Designing an antibody against a CAP domain-containing protein

The target is a CAP domain-containing protein from a Microthrixaceae bacterium: MKTRAKTLLLVPVLAFLLAGCEGGEFARSIQLTNQYREAHGVHVVLNNATLQAKAQNWAEVLAAEGRLVHSNLAEGAGGGWHALGENLAMASSIDEAQQLFVNSPSHRRTLVSSRYNQVGVGVATRGGRYYVVQVFGG

The starting antibody Fv, numbered sequentially along each chain, is: VH: EVQLVESGGGLVQPGGSLRLSCEASEIDFSKHGYNWVRQAPGKGLEWVSIINRVNETNYADSVKGRFTISRDNSKNTMYLQMNSLRAEDTAVYYCARREGVDRFDFWGQGTLVTVSS VL: QSVLTQPPSVSAAPGQKVTISCSGSSSNSDLGDVSWYQQLPGTAPKLLIYDDDERHSGIPDRFSGSKSGTSATLGITGLQTGDEADYYCGTTDFSTETFVFGGGTKLTVL

Structure prediction before any mutation:
């Protein structure tokens, strides 16, 4: 009984860590964001590890709660930012999440703001839905 | 070093049509968005239309359904087809390059459109 | 219906400072960063300021921009007679994806 319980805990934790982040999904979100920015004559945003960690933690909170609510932008973003911004979506794919951002005036303003030069994206899943968080910094 | 030159202005009767051209002297025309901005005599600037580098377009409400913006990247030229012209469309029409969302960094000298019977 | 309100005119003596305001509706949070344009008599507009406070290349540092909330300001110091012109603010309205200019301000240098 003790040996079986320890084995089960180790296997689920390791599998979660290995499967917890689909790297192609947040990279796709950044790619689509930069395609949109370039189409509108705005410089690209580069991945920032601190913003990515913040965005990932928040995506996991949203997925656990099953709803969209903005984070405290300063929390977990690190210091030295003159501007911070955040976009949230729940969608069936990364491409759908991006379309939701493009179709919302406030999200669109964040996507093309020249005040940002860095971004972090988090992606979490619940019930076949993606929770996508973009945190922008400049 | 970017030069924009408008042409095609003139006198036209109400209900008539006119096509404006804006020729750009820049190597990277296909990589930029272009706009029409007009100014009625003695009045302020009024944004009219945009075409971005992926051919997405938008229009001011005052011209929607009557004006059509287009571009031909092989000729470094943007166009404004103006139909169903009204007296209130009388203005100098400028073409302008837009970078980002608010940076109209290069302007042509304008071409005058007069709509009068 | 987004509106940018500017004073119709301002005046000051050579060497002085002037400011020109540009105010959007406080109920419209979908307006973007503000840009400023100078139009000398009989000429096309020229970009001065974009992104609220960034000077365009070649614009002297006596021209400055700022924004607080929905209110933007163009500042001009060391006024010269050559600064006599019409000045326009502009912004994107993200709710309609259109661009809006203010009504313009005539600067007279006495």
């Amino acid at each position: 009984m003790k040996t079986r319980a320890k084995t089960l805990l180790l296997v689920p934790v390791l599998a979660f860590l290995l499967a917890g982040c689909e790297g192609g999904e947040f990279a796709r979100s950044i790619q689509l964001t930069n395609q949109y920015r370039e189409a509108h004559g705005v410089h690209v945003v580069l991945n920032n590890a601190t913003l990515q960690a913040k965005a990932q933690n928040w995506a996991e909170v949203l997925a656990a709660e099953g709803r969209l609510v903005h984070s405290n932008l300063a929390e977990g973003a690190g210091g030295g930012w003159h501007a911070l911004g955040e976009n949230l979506a729940m969608a069936s794919s990364i491409d759908e999440a991006q379309q939701l951002f493009v179709n919302s005036p406030s999200h669109r303003r964040t996507l093309v703001s020249s005040r940002y030069n860095q971004v972090g994206v988090g992606v979490a899943t619940r019930g076949g839905r993606y929770y996508v968080v973009q945190v922008f910094g400049g | 070093e970017v030069q924009l030159v408008e042409s095609g202005g003139g006198l036209v009767q109400p209900g008539g049509s006119l096509r404006l051209s804006c020729e750009a002297s820049e190597i990277d025309f296909s990589k930029h968005g272009y706009n029409w901005v007009r100014q009625a005599p003695g009045k302020g600037l009024e944004w009219v239309s945009i075409i971005n580098r992926v051919n997405e377009t938008n229009y001011a409400d005052s011209v929607k359904g009557r004006f059509t913006i287009s571009r031909d990247n092989s000729k470094n030229t943007m166009y404004l087809q103006m139909n169903s012209l009204r007296a209130e469309d009388t203005a100098v029409y400028y073409c302008a390059r837009r970078e980002g969302v608010d940076r109209f960094d290069f302007w042509g000298q304008g071409t005058l459109v007069t709509v009068s019977s | 219906q987004s509106v940018l309100t500017q004073p119709p005119s301002v005046s000051a003596a050579p060497g002085q400072k002037v400011t020109i305001s540009c105010s959007g509706s406080s109920s419209n949070s979908d307006l973007g960063d503000v840009s400023w344009y100078q139009q000398l008599p009989g000429t096309a507009p020229k970009l001065l300021i974009y992104d609220d406070d960034e000077r365009h290349s070649g614009i002297p540092d006596r021209f400055s921009g700022s924004k607080s909330g929905t209110s933007a300001t163009l500042g001009i110091t060391g006024l010269q007679t050559g600064d006599e012109a019409d000045y326009y603010c502009g912004t994107t309205d993200f709710s309609t994806e259109t661009f809006v200019f203010g009504g313009g301000t005539k600067l007279t240098v006495l």

Every structure and binding effect here is a computational prediction, with no experimental measurement behind it.

We begin with light-chain D30V, in CDR-L1, which is predicted to boost binding. Asp30 only grazes the target's Pro105, Ser106 and Arg109, whereas valine settles against this helical patch. A small nonpolar side chain probably suits the proline ring and the arginine's hydrocarbon stem, enough to outweigh a lost backbone hydrogen bond between light-chain Ser29 and Arg109. This becomes the working design.

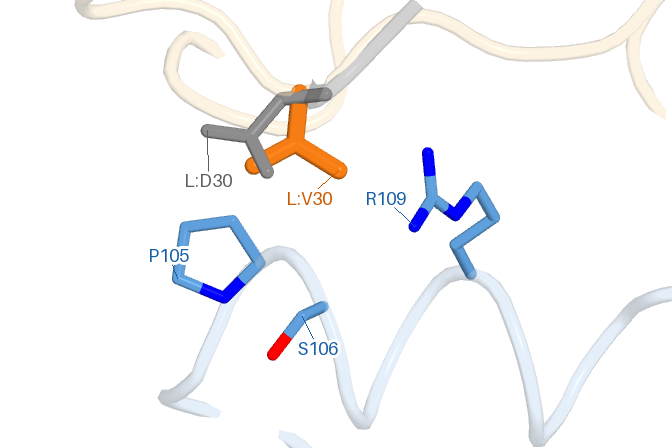
Light-chain D30V beside Pro105, Ser106 and Arg109, with the old side chain gray, the new one orange and target residues blue. Each close-up shows one of several predicted models, with close polar atoms joined by dashes; the text counts only contacts that most of the models share.

Round two, heavy-chain G100L/light-chain D33L, gives a large predicted loss. Gly100, in CDR-H3, had a backbone hydrogen bond with the target's Gly41, and Asp33, in CDR-L1, a salt bridge with its Arg115. The variant cannot be placed reliably on the target. Crowding or the missing charge could be responsible, and we keep neither leucine.

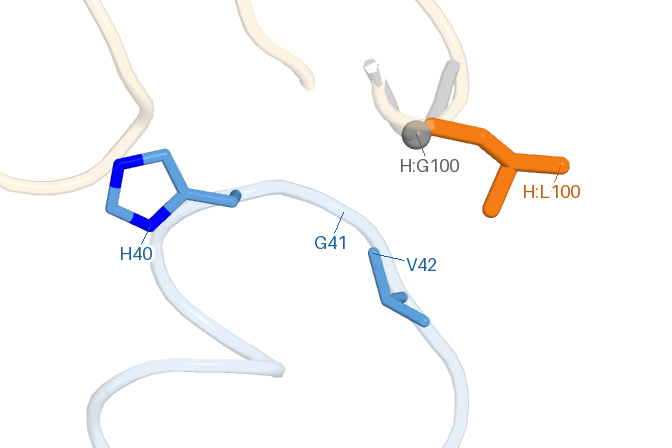
Heavy-chain G100L near His40, Gly41 and Val42, with the variant laid onto the earlier design's pose.

Light-chain V30L/D52L comes next and is a poorer predicted binder. Leu30 still meets the target's Pro105 and Ser106 but loses Arg109, and light-chain Phe94 slips off Pro105. In CDR-L2, leucine cannot replace Asp52's salt bridge to the target's Arg115 and finds no stable contact. Either substitution could be costly, so Val30 and Asp52 stay.

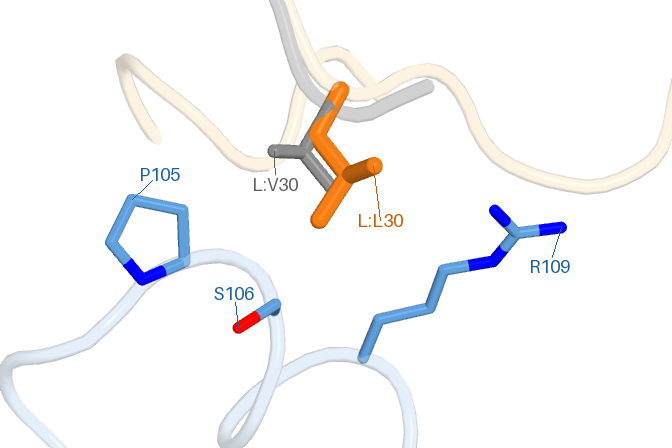
Light-chain V30L with the target's Pro105, Ser106 and Arg109.

In round four, heavy-chain V54I/light-chain D51N brings a predicted gain. Ile54, in CDR-H2, rests on the target's Ala39 as valine did. Asn51, in CDR-L2, keeps the hydrogen bond to the target's Ser114, lies against Ser114 and Arg115, and adds a backbone hydrogen bond with Arg115.

New hydrogen bonds also join heavy-chain Glu56 to the target's His40, heavy-chain Arg103 to Ser114, and light-chain Asp33 to Ser113. Asp33 gives up its salt bridge, and heavy-chain Arg53 stops leaning on Glu38. The richer polar network may explain the gain, but we cannot credit either substitution alone. Both enter the working design.

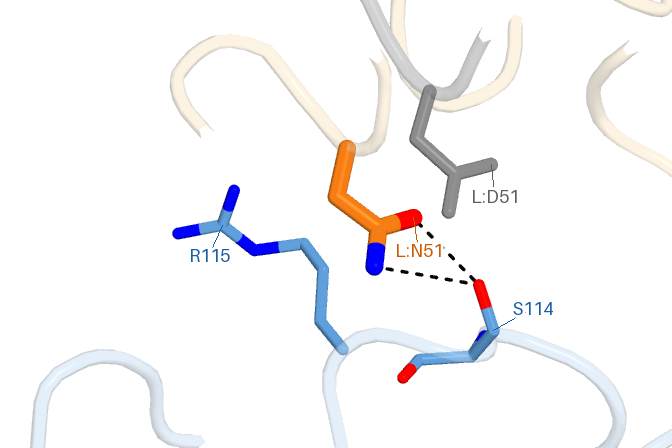
Light-chain D51N with the target's Ser114 and Arg115.

Heavy-chain R103F/light-chain G32T is predicted to diminish binding sharply. In CDR-H3, phenylalanine cannot make Arg103's hydrogen bond and only brushes the target's Ser114. In CDR-L1, Thr32 presses on the target's Arg109, which glycine hardly reached. Heavy-chain Arg53 and Asp102 gain contacts, but light-chain Val30 leaves Pro105 and Ser106, and heavy-chain Glu56 loses His40. The antibody seems to shift, and we discard the pair.

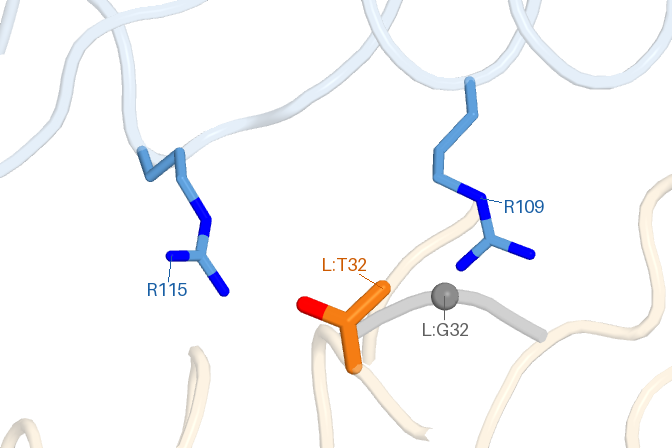
Light-chain G32T near Arg109 and Arg115, with the old binder laid onto the new pose.

With heavy-chain R53W/light-chain L31G, we get a much poorer predicted binder. Arg53, in CDR-H2, had hydrogen-bonded to the backbone of the target's Glu38 and rested on Ala39. Leu31, in CDR-L1, had a backbone hydrogen bond to the target's Arg109. No dependable pose emerges, so we can only guess that tryptophan is too bulky or glycine loosens the loop. Neither is kept.

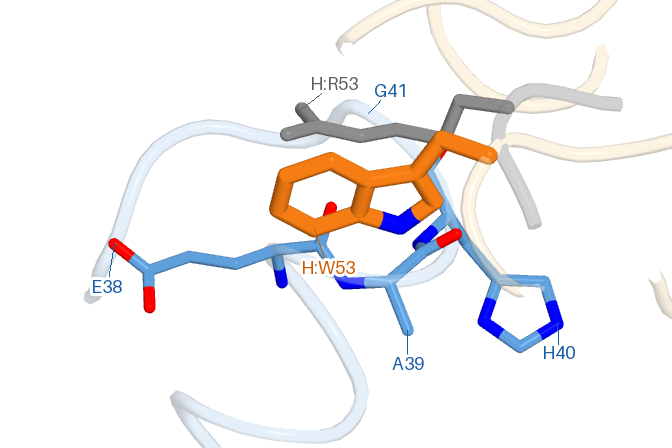
Heavy-chain R53W near the target's Glu38, Ala39, His40 and Gly41.

Round seven tries heavy-chain R53Y/D102E, and the result is a predicted loss. Tyr53 preserves the bond to the target's Glu38 backbone and lies against Glu38 and Ala39, while Glu102, in CDR-H3, bonds to Ser114 as aspartate did. The cost may lie elsewhere: heavy-chain Glu56 loses His40, and light-chain Asp53 loses its salt bridge to Arg115, although light-chain Asp33 regains one. The working design stands.

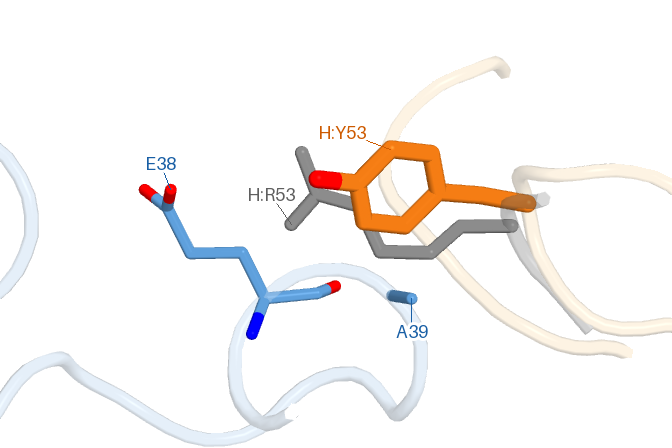
Heavy-chain R53Y beside Glu38 and Ala39, with the old binder laid onto the new pose.

For light-chain G32S/D52E, the predicted loss is large. Ser32 adds a hydrogen bond to the target's Arg109, and Glu52 retains the salt bridge to Arg115. Heavy-chain Arg53 and Gly100 gain contacts too. However, heavy-chain Glu56 and Arg103 lose their hydrogen bonds, and light-chain Val30 again leaves Pro105. Attractive local contacts can apparently come at the expense of the wider fit, and we drop both substitutions.

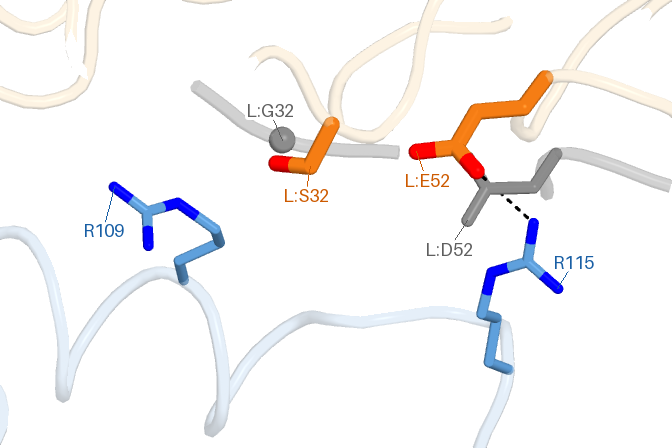
Light-chain G32S/D52E with the target's Arg109 and Arg115.

Light-chain D52I, on its own, is predicted to diminish binding. Isoleucine lies against the target's Arg115 but cannot pair with its charge, and the bonds from heavy-chain Arg103 to Ser114 and light-chain Asp33 to Ser113 disappear. This suggests that Asp52 helps hold the antibody on that target loop, so it stays.

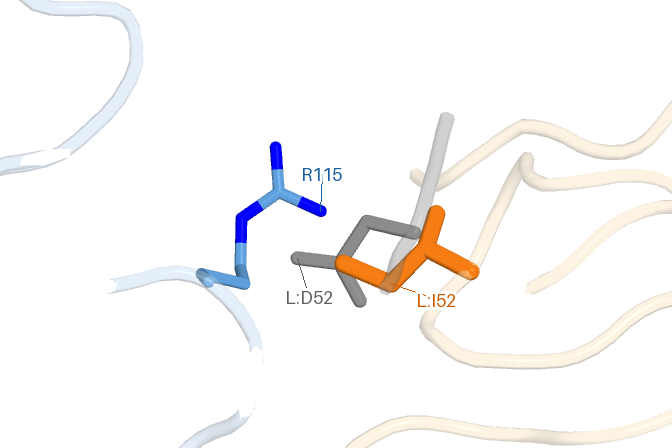
Light-chain D52I beside the target's Arg115.

Round ten is light-chain F94L, in CDR-L3, a far poorer predicted binder. Phe94 spreads across the target's Pro105, Arg108, Arg109 and Val112 and makes a backbone hydrogen bond with Arg108. With leucine there is no trustworthy pose. Being nonpolar seems insufficient here, and the broad aromatic ring is probably an anchor. We retain it.

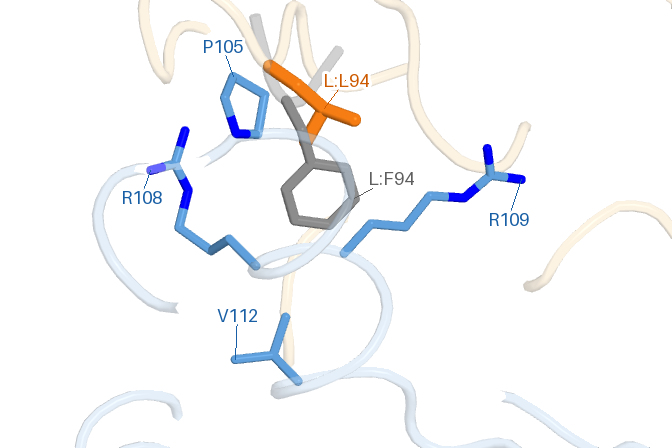
Light-chain F94L with the target's Pro105, Arg108, Arg109 and Val112.

The reversion, light-chain V30D, gives a predicted loss. Aspartate keeps only Pro105 from valine's patch on the target. Light-chain Ser29 recovers its bond to Arg109, but light-chain Asp53 loses its salt bridge to Arg115. As in round one, nonpolar contact appears to be worth more here than a negative charge near arginine, and Val30 remains.

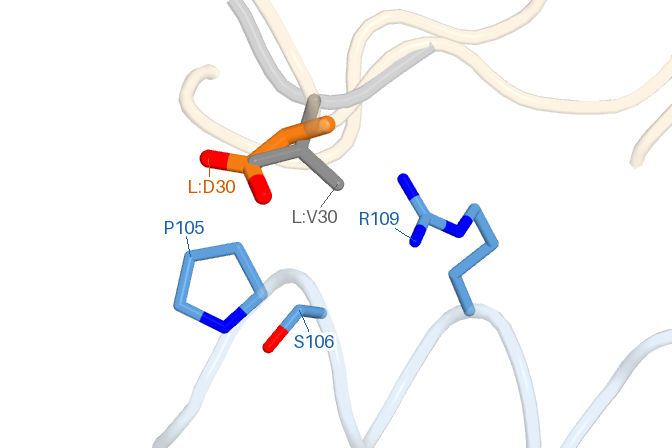
Light-chain V30D with the target's Pro105, Ser106 and Arg109.

Light-chain D53I, in CDR-L2, is predicted to diminish binding. Asp53 hydrogen-bonds to His82, on a target strand, and forms a salt bridge with Arg115. Isoleucine can do neither and makes no lasting contact, which likely explains the loss. We keep the aspartate.

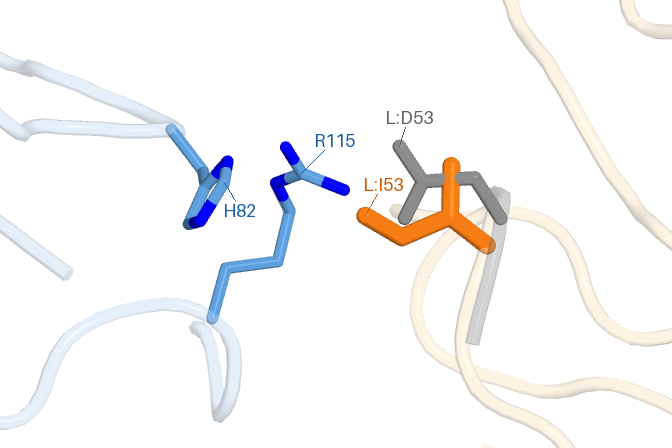
Light-chain D53I near the target's His82 and Arg115.

In round thirteen, heavy-chain V101Y/light-chain H56P yields a better predicted binder. In CDR-H3, Val101 touched the target's Val112, and the larger tyrosine ring spans both Val112 and His40. Position 56, in CDR-L2, has no consistent target contact as histidine or proline. Tyrosine offers the more visible explanation, but an indirect effect of proline remains possible. Both join the working design.

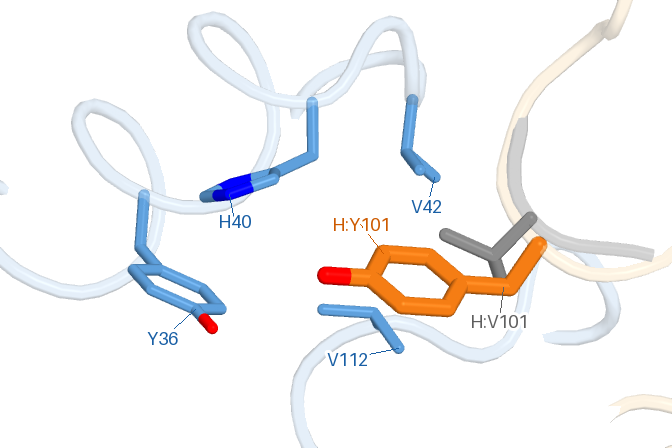
Heavy-chain V101Y with the target's Tyr36, His40, Val42 and Val112.

Heavy-chain G100S leaves predicted binding essentially unchanged. By now Gly100 only skims the target's His40, Gly41 and Val42, and serine does likewise while also brushing Ser114. A small side chain seems to fit without contributing much, so we stay with glycine.

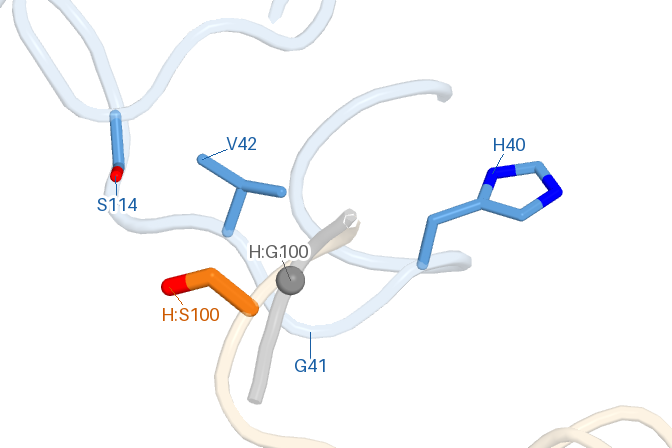
Heavy-chain G100S near the target's His40, Gly41, Val42 and Ser114.

Heavy-chain R53T/R103S produces a predicted loss. Thr53 still rests on the target's Ala39, but bonds to the backbone of Ala39 instead of Glu38. Ser103 loses hold of the target's Ser114, and heavy-chain Glu56 loses His40. Shorter reach may be the problem at either position, and both arginines stay.

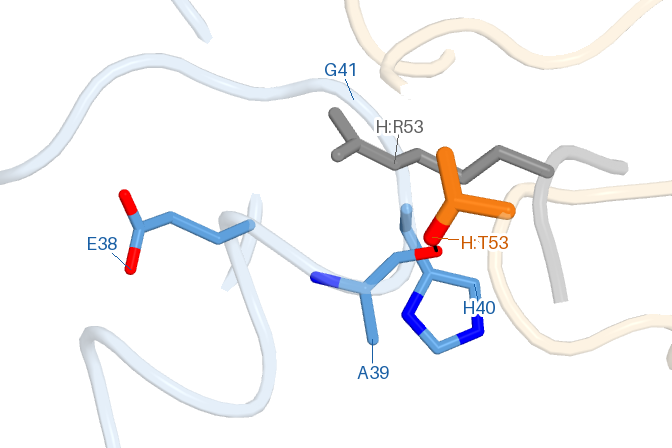
Heavy-chain R53T near the target's Glu38, Ala39, His40 and Gly41.

Light-chain N51I makes no appreciable difference to predicted binding. Isoleucine gives up the hydrogen bond to the target's Ser114, but fits against Ser114 and Arg115 and makes a backbone hydrogen bond with Arg115. Light-chain Asp53 gains contact with His82, while heavy-chain Arg103 loses its bond to Ser114. These changes appear to balance, and Asn51 is retained.

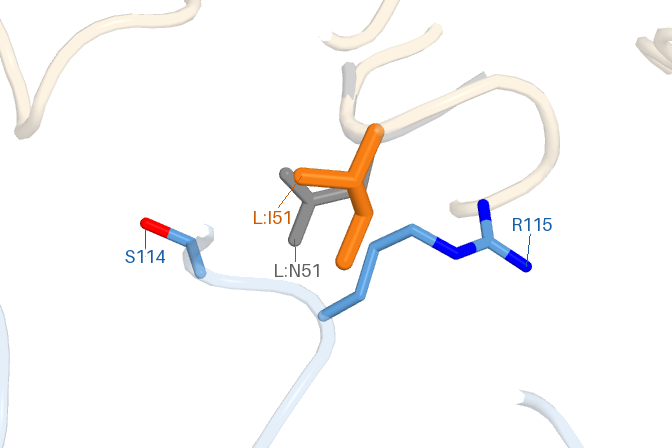
Light-chain N51I with the target's Ser114 and Arg115.

Heavy-chain I54L/light-chain G32A is predicted to diminish binding greatly. Leu54 still sits on the target's Ala39, Ala32 presses on Arg109, and heavy-chain Arg53 picks up Gly41. Yet heavy-chain Glu56 loses His40, and light-chain Val30 leaves Pro105 and Ser106. Each replacement of Gly32 has pulled Val30 off Pro105, hinting that a side chain there disturbs the fit, though none was tried alone. We reject the pair.

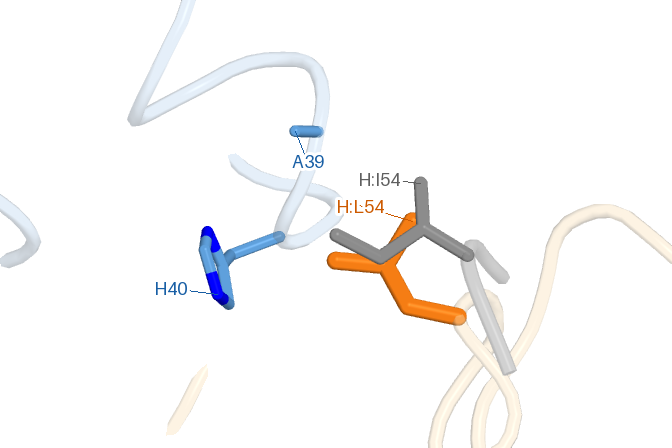
Heavy-chain I54L beside the target's Ala39 and His40.

The best design overall comes from round thirteen and carries heavy-chain V54I/V101Y and light-chain D30V/D51N/H56P. It is a far better predicted binder than the start, with a confidently modelled interface.

Its sequence is: VH: EVQLVESGGGLVQPGGSLRLSCEASEIDFSKHGYNWVRQAPGKGLEWVSIINRINETNYADSVKGRFTISRDNSKNTMYLQMNSLRAEDTAVYYCARREGYDRFDFWGQGTLVTVSS VL: QSVLTQPPSVSAAPGQKVTISCSGSSSNSVLGDVSWYQQLPGTAPKLLIYNDDERPSGIPDRFSGSKSGTSATLGITGLQTGDEADYYCGTTDFSTETFVFGGGTKLTVL

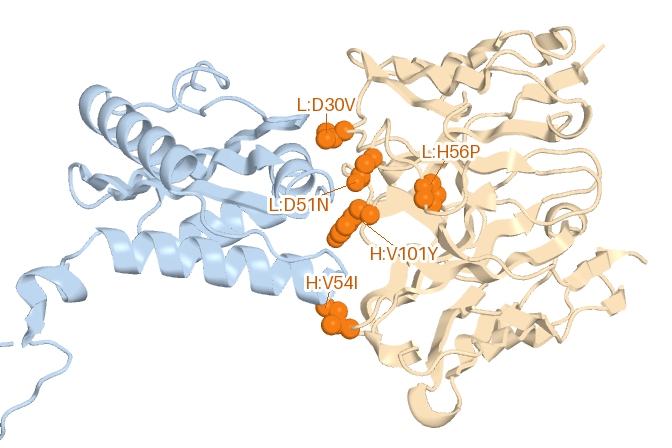
The whole final complex, with the target pale blue, the binder pale orange and side chains that differ from the start as orange spheres.

So what does this target want? On its helix from Pro105 to Val112, the predictions favor nonpolar cover: an aromatic ring at light-chain 94 and a compact valine at light-chain 30, with light-chain Glu97, which was never varied, pairing with Arg108. Around the target's Arg115 and His82, they favor aspartates at light-chain 52 and 53. Light-chain 51 accepts asparagine or isoleucine about equally.

On the heavy-chain side, the favored design has Tyr101 spanning the target's His40 and Val112, Ile54 on Ala39, and long polar side chains, with Arg53, Glu56 and Arg103 reaching the Glu38 backbone, His40 and Ser114 respectively. This evidence is less direct, since these residues were changed only in pairs or, for Glu56, not at all.

The predictions argue against shrinking light-chain Phe94 to leucine or making light-chain Asp52 or Asp53 nonpolar. More tentatively, they favor keeping light-chain 32 a glycine and heavy-chain 100 small, and avoiding new local contacts that cost the antibody its fit elsewhere.